# Reshaping a nanobody against a four-helix bundle protein

The nanobody covered a mostly helical surface on a four-helix bundle protein from Bacteroidota. This surface brought together the target's N-terminal stretch, a loop between two helices and the C-terminal tail, mixing hydrophobic side chains with charged ones.

Target sequence: MSRSKNEYSIMKDLEVKTYNFAVQGIGLIKSLEKEFPELVNNDLKQSMGSVSINFIDALNAQENEDFAKNIKACYANTQKSAELLHSLGVIENKTLEEQRLLLINDSKNMIDKLDSIISKLIY

Starting nanobody: QVQLVESGGGLVQVGGSLRLSCVVSGSSKVYIYNGWYRQAPGKRREMVADIVIAMPPDYAGSVKGRFTISRDNAKKTSYLQMNNVKPEDTGVYYCRLGPSHEYWGQGTQVTVSS

Predicted starting complex, target first:
């Protein structure tokens, strides 16, 4: 399998993962707004929402520079989301705490894959 | 619906050069993966060169140093520059996109004559 096919496969996996991250992130935030509104802040909402947007913009880039910029933005927002999710601390609701831990784990996986792509960019 | 149109094939003498083009039309989607493949009679379709946007291209060993893949993302066009062609380069050349569905063009014939 060519190197390009491998990198494309990573991009396709990230397309699914960033979408699922956004969907599950919205779900957690809505539940937190109902039960623990003091834990929700605009930085968390913005960073989690931006992950999938940045990745979609990278997939639609018409120039190499725009692709690279959007991949790096996706990486930065995924890192920020992981940090903000971690900073919430343990949520006193077992189901929501499991969702928080799942999202943290998913973000770490996405960060590893995004880092692999960034290491291969010509820009 | 997405269409891929290869062009630039034809007859070329050994040691000569030829430039193939692949234009994407129909879909507004920008492709991030593009590959060139070839099929000689009685053989399987094989990768010749491929590329992901903003990353270095990859080549089959048999064409490395002789062929160059490039792309113009604004025109949604991929190019395969074939230099110092050999008889074994004869075949039908196909352009490939790699979105979730694999899209192939109809192919363009390259015939290398001695």
């Amino acid at each position: 399998m060519s190197r390009s096919k491998n990198e494309y496969s990573i991009m396709k996996d990230l397309e699914v993962k960033t979408y699922n991250f956004a969907v599950q992130g919205i779900g957690l935030i809505k539940s937190l707004e109902k039960e623990f509104p003091e834990l929700v802040n605009n930085d968390l909402k913005q960073s989690m929402g931006s992950v999938s947007i940045n990745f979609i913009d990278a997939l639609n880039a018409q120039e190499n520079e725009d692709f690279a910029k959007n991949i790096k933005a996706c990486y930065a927002n995924t890192q920020k989301s992981a940090e903000l999710l971690h900073s919430l601390g343990v949520i006193e609701n077992k189901t929501l705490e499991e969702q928080r831990l799942l999202l943290i784990n998913d973000s770490k996986n996405m960060i590893d894959k995004l880092d692999s792509i960034i290491s291969k960019l010509i820009y | 619906q997405v269409q891929l149109v290869e062009s630039g094939g034809g007859l070329v003498q050994v040691g000569g050069s030829l430039r193939l083009s692949c234009v994407v039309s129909g879909s507004s989607k920008v492709y991030i993966y593009n590959g060139w493949y070839r099929q000689a009679p009685g053989k399987r379709r094989e990768m010749v060169a491929d590329i992901v946007i903003a990353m270095p291209p990859d080549y089959a060993g048999s064409v490395k140093g002789r062929f160059t893949i490039s792309r113009d993302n604004a025109k949604k066009t991929s190019y395969l520059q074939m230099n110092n062609v050999k008889p074994e380069d004869t075949g039908v050349y196909y352009c490939r996109l790699g979105p979730s569905h694999e899209y192939w063009g109809q192919g363009t014939q390259v015939t290398v004559s001695s």

Numbering runs sequentially along each chain, without an antibody scheme. All structures were computed, and every verdict on binding came from a prediction about the interface, not a measurement. A script chose the mutations, and each candidate was built from and compared with the incumbent, the best design so far.

## I51Q, A54H and R96W

In CDR2, I51 grazed target S4, while A54 packed against target N64 and F67 and made backbone hydrogen bonds to N64 and I122. In CDR3, R96 sat near the like charge of target K5.

Predicted affinity decreased sharply, and the starting design stayed. No reliable pose emerged. Histidine may have crowded the close backbone approach at 54, though the other mutations could also have been responsible.

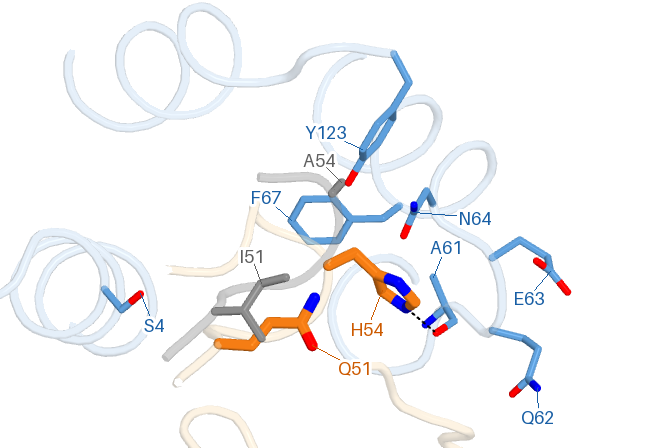
A54H and I51Q near target S4, N64 and F67, with old side chains gray, new ones orange and target residues blue. Each close-up shows one of several predicted models, with close polar atoms joined by dashes; the discussion ignores those that don't recur across predictions.

## V30L, D50S and I53Y

V30 in CDR1 rested on target Q62. In CDR2, D50 hydrogen-bonded to target S2 and S4, and I53 lay against target E63, N64 and F67.

The set was predicted to weaken binding greatly and was dropped. The model could not place this candidate with confidence. Losing the carboxylate at 50 or adding bulk at 53 might explain that.

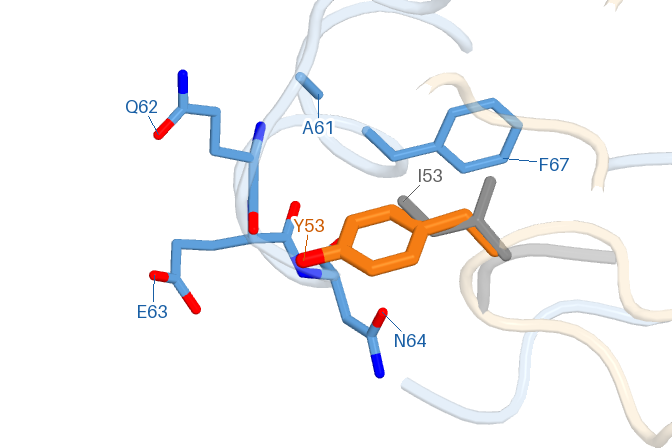
I53Y beside target E63, N64 and F67.

## V30N, I53L and P56R

V30 touched target Q62, I53 covered target E63, N64 and F67, and P56 in CDR2 leaned on target I122.

Predicted affinity increased, making this candidate the incumbent. N30 hydrogen-bonded to the backbone of target L59 and A61, and L53 kept the contact with F67. R56 bonded to the backbone of target S119 and used its own backbone to reach R3 and K120. Unlike valine and proline, asparagine and arginine can donate hydrogen bonds, which plausibly suited these exposed backbone groups. No mutation could be credited individually.

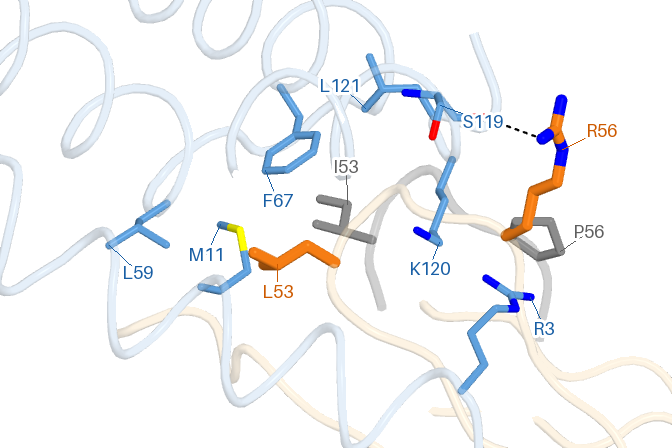
P56R and I53L among target R3, F67, S119 and K120.

## L53D and D58L

Within CDR2, L53 packed against target F67, while D58 touched target S2 and hydrogen-bonded to the backbone of R3.

This pair was rejected after a steep fall in predicted affinity. It gave no dependable pose, but both swaps looked chemically mismatched: one put a charge beside an aromatic ring, and the other removed a hydrogen-bond acceptor from a polar site.

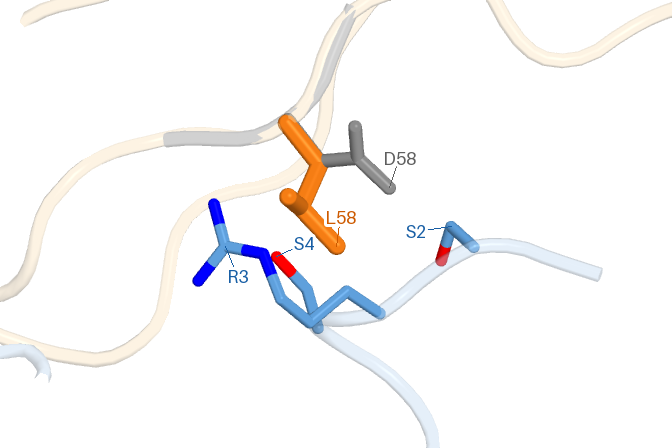
D58L near target S2, R3 and S4, with the candidate overlaid on the incumbent's pose.

## N30T, Y33V and P57L

N30 bonded to the backbone of target L59 and A61. Y33 in CDR1 lay against target Y8, and the backbone of P57 in CDR2 bonded to target R3.

Binding was predicted to weaken markedly, so the incumbent held. The placement was uncertain. Threonine may have been too short to replace the amide, or valine too small to replace the ring.

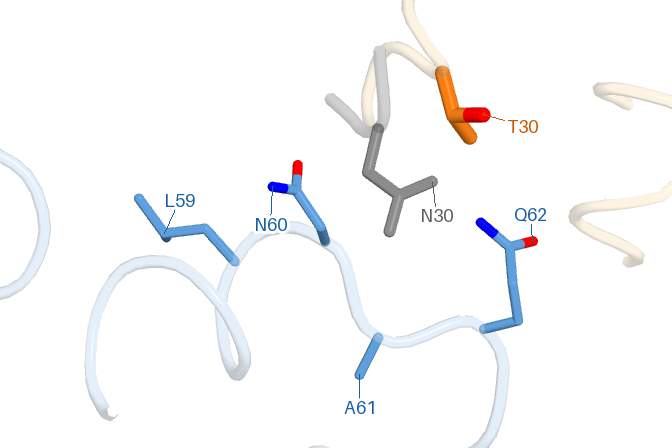
N30T near target L59 and A61, with the candidate overlaid on the incumbent's pose.

## N30L and P99V

N30 again started out bonded to the target backbone at L59 and A61, while P99 in CDR3 packed against target K5 and Y8.

A large decrease in predicted affinity ruled this candidate out, and no convincing complex was found. Leucine resembles asparagine in size but lacks side-chain hydrogen bonds, a likely cost. The effect of V99 could not be separated.

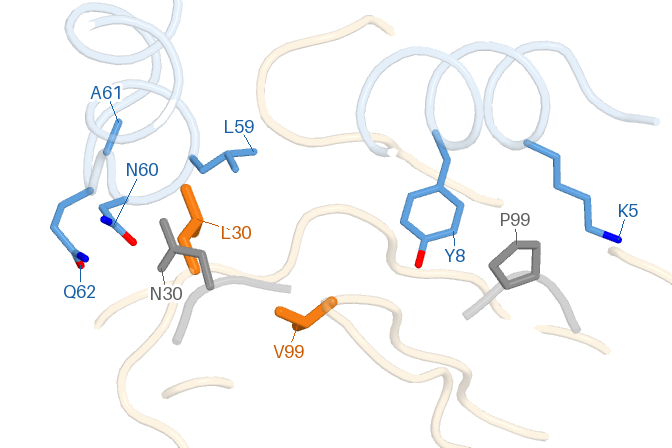
N30L and P99V with target K5, Y8, L59 and A61.

## V52M and M55F

Both sites lay in CDR2. V52 touched target S4, E7 and Y8, and M55 touched target E7, M11, I117 and K120.

Together the mutations were predicted to strengthen binding, and both were carried forward. The pose shifted. M52 reached target K5, E7, Y8 and M11, while F55 met target E7, F67, I117, K120 and L121. A longer, flexible chain and a broad ring probably filled this partly hydrophobic surface more fully, even as binder N30 lost its bond to target L59.

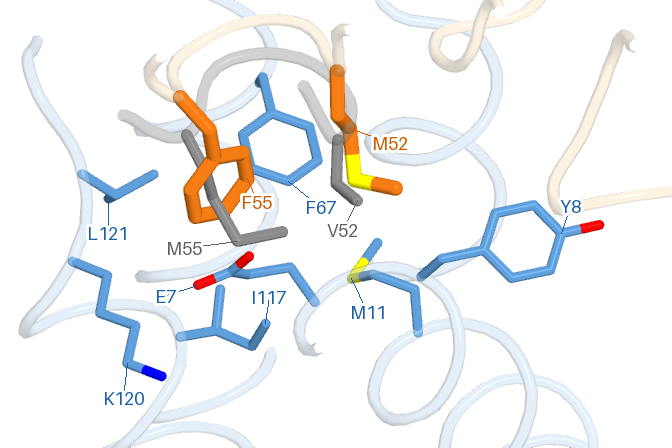
M55F and V52M among target Y8, M11, F67, I117 and L121.

## K29S, A54G and P99G

K29 in CDR1 rested on target N60. A54 packed against target N64 and F67, with backbone bonds to N64 and I122. P99 touched target Y8 and L59.

Predicted affinity rose, and this candidate took over as incumbent. S29 had no lasting target contact. G54 gave up the packing but kept both backbone bonds, and the backbone of G99 bonded to target Y8 and K12. Glycine's flexibility may have let the loops settle closer, although the three contributions were not separated.

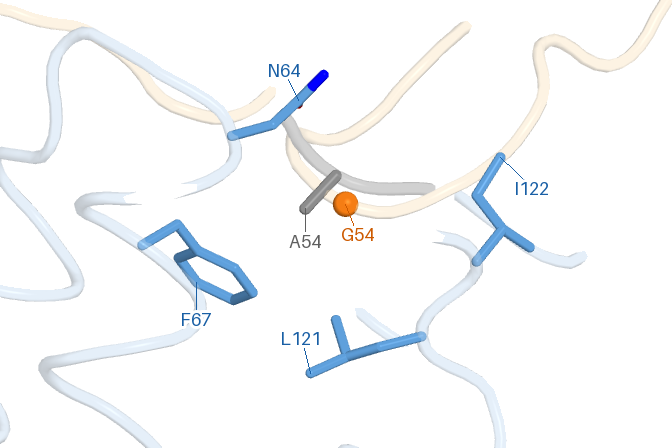
A54G beside target N64, F67 and I122.

## I32L, G98L and S100Y

I32 in CDR1 packed against target Y8, M11, L59 and F67. In CDR3, G98 only brushed target Y8, and S100 hydrogen-bonded to target N60.

The trio was predicted to weaken binding substantially and was discarded. L32 retained only target Y8 and M11, and Y100 found no stable partner. L98 gained packing on target K5 and Y8 and a backbone bond to Y8, which apparently did not offset the losses.

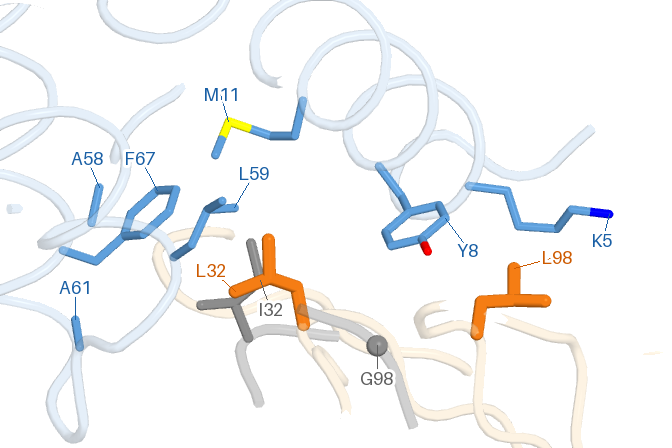
I32L and G98L with target K5, Y8, M11, L59 and F67.

## G98L and S100Y

This candidate kept I32, changing only G98, at the edge of target Y8, and S100, the partner of target N60.

Predicted affinity still dropped steeply, leaving the incumbent in place. L98 touched target K5 and Y8, while Y100 packed against target I56, L59 and N60 and made a backbone bond with L59. However, binder G99 lost its bond to target K12, and binder R96 came near the positive K5. The added bulk may have displaced CDR3.

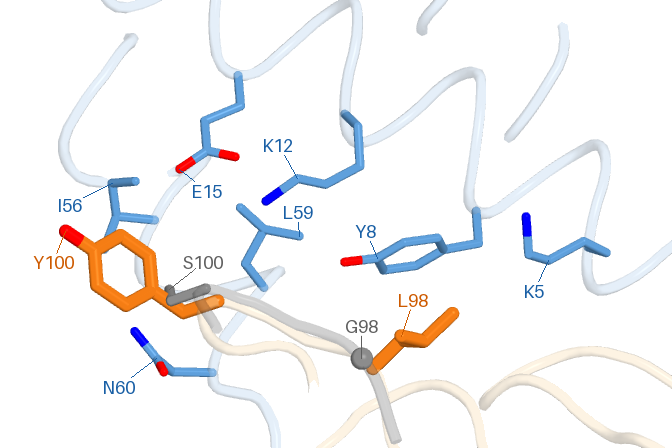
S100Y and G98L near target K5, Y8, I56, L59 and N60.

## Y33V, L53F and F55Y

Y33 covered target S4, K5 and Y8. L53 lay against target A61, E63, N64 and F67, and F55 against target E7, I117, K120 and L121.

The incumbent survived, as the candidate's predicted binding was far weaker. With no trustworthy pose, the cause stayed open: a ring lost at 33, crowding at 53 or a hydroxyl among nonpolar groups at 55.

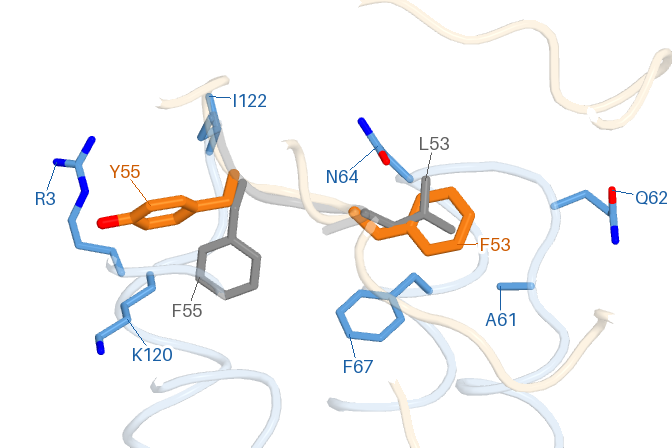
F55Y and L53F around target N64, F67, K120 and I122.

## Y31L and G98L

Y31 in CDR1 made only glancing contact with target A61, as G98 did with target Y8.

These mutations caused a large loss of predicted affinity and were not kept. L31 had no steady partner, and L98 again packed against target K5 and Y8. Binder R96 again approached K5, while binder N30 and I32 lost some packing. The recurrence cast suspicion on G98L.

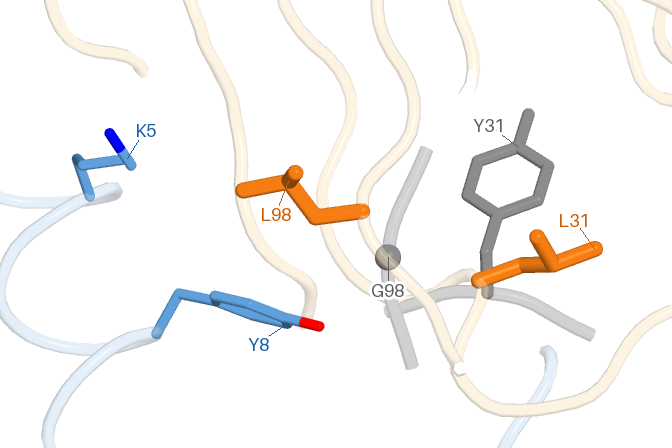
G98L and Y31L, shown with target K5 and Y8.

## D50G, G99Y and S100R

All three original residues made hydrogen bonds: D50 to target S2, the G99 backbone to target Y8 and K12, and S100 to target N60.

The combination was predicted to weaken binding severely and was set aside. No credible pose resulted. Glycine removed an acceptor at 50, and two large side chains may have kept CDR3 from approaching the target.

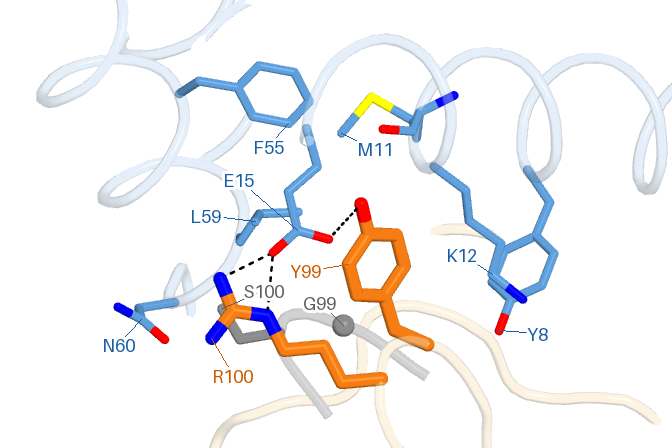
G99Y and S100R near target Y8, K12, L59 and N60.

## Y33W, I51V and G54W

Y33 lay over target S4, K5 and Y8, I51 skimmed target S4, and G54 made backbone bonds to target N64 and I122.

Predicted affinity fell far below that of the incumbent, which remained. The binding geometry was unresolved. Like histidine earlier, tryptophan may have been too large at 54, where alanine and glycine had both fitted.

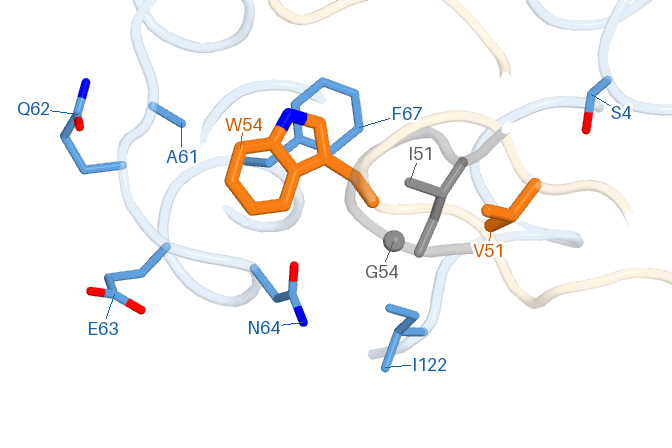
G54W and I51V with target S4, N64, F67 and I122.

## D50I, L53R and S100Y

D50 and S100 bonded to target S2 and N60, respectively, while L53 packed against target A61, E63, N64 and F67.

Much weaker binding was predicted, and nothing was carried forward. The model settled on no firm placement. Isoleucine could not replace aspartate's hydrogen bond, and arginine possibly suited the F67 patch poorly despite the nearby acidic E63.

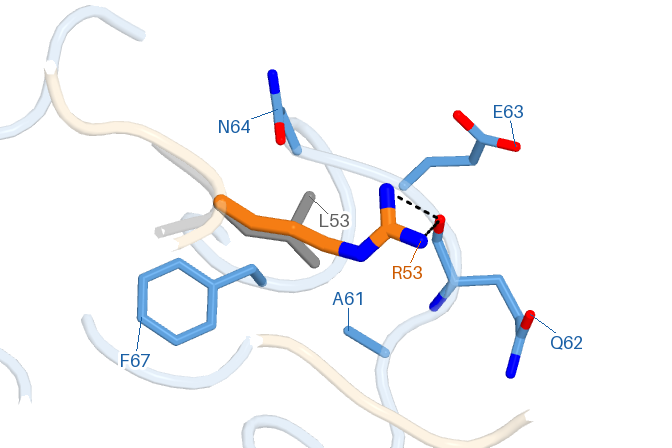
L53R beside target E63, N64 and F67.

## I32L and G98L

I32 spanned target Y8, M11, L59 and F67, while G98 scarcely met Y8. S100 was left unchanged.

Predicted affinity decreased heavily, and the incumbent stood. L32 kept only target M11 and L59, suggesting that isoleucine's branching fitted better. L98 packed against target K5 and Y8, with binder R96 again near K5. Every candidate carrying G98L fared badly, though it was never tested alone.

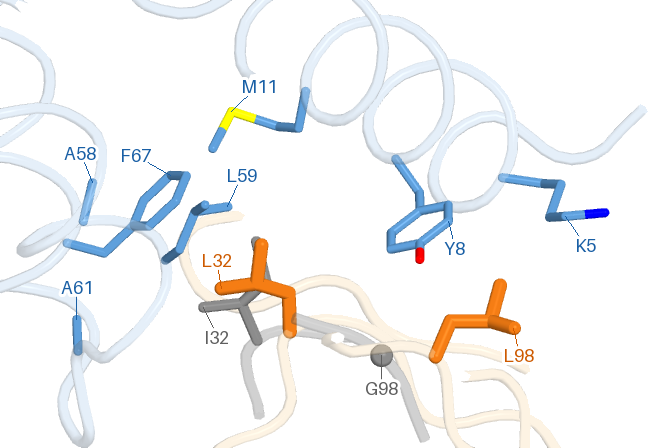
I32L and G98L among target K5, Y8, M11 and L59.

## N30T, Y33N and F55K

N30 bonded to the backbone of target N60 and touched A61 and Q62. Y33 covered target S4, K5 and Y8, and F55 packed against target E7, I117, K120 and L121.

This set was predicted to weaken binding considerably and was rejected. Its pose could not be established. Two aromatic surfaces were gone, and lysine may have been repelled by target K120.

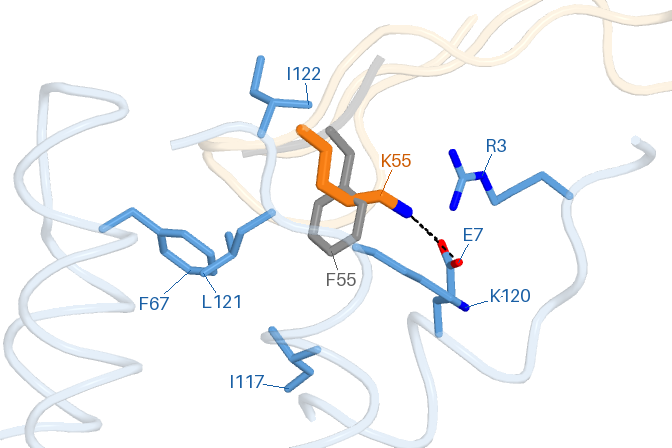
F55K near target E7, I117, K120 and L121.

## The resulting design and what the target favors

The best design carried K29S, V30N, V52M, I53L, A54G, M55F, P56R and P99G. Its predicted affinity was far higher than the starting nanobody's, and its interface was modelled with confidence.

Final nanobody: QVQLVESGGGLVQVGGSLRLSCVVSGSSSNYIYNGWYRQAPGKRREMVADIMLGFRPDYAGSVKGRFTISRDNAKKTSYLQMNNVKPEDTGVYYCRLGGSHEYWGQGTQVTVSS

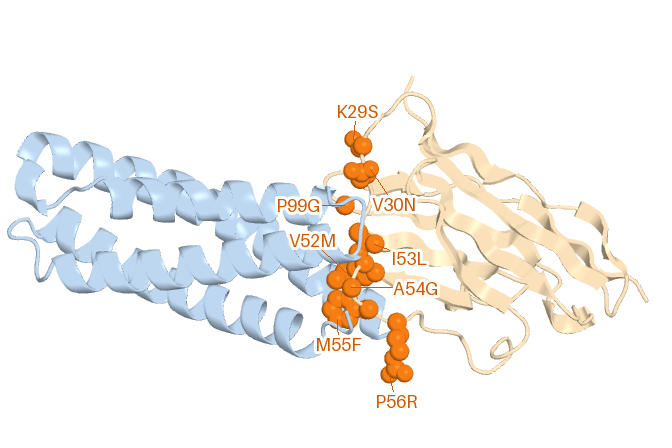
The whole final complex, with the target pale blue, the binder pale orange and side chains that differ from the start as orange spheres.

Because mutations came in groups, the preferences at individual positions remained inferences. The predictions favored a hydrophobic center: binder I32 and M52 against target Y8, M11 and F67, L53 beside F67, Y33 over K5 and Y8, and F55 against I117 and L121.

Around that center, they favored hydrogen-bonding side chains. Binder N30, N73 and S100 engaged the target's N60 to E63 stretch, D50 and D58 held its N-terminus, and E102 formed a salt bridge with target K12. Binder R56 packed on target I122, though it ended near the like charge of R3. Glycine suited binder positions 54 and 99, where the backbone made the bonds.

The predictions disfavored candidates with bulky residues at binder positions 54 and 98 to 100, charged or aromatic residues at 53, polar replacements for F55, or substitutions of I32, Y33 and the hydrogen-bonding N30, D50 and D58.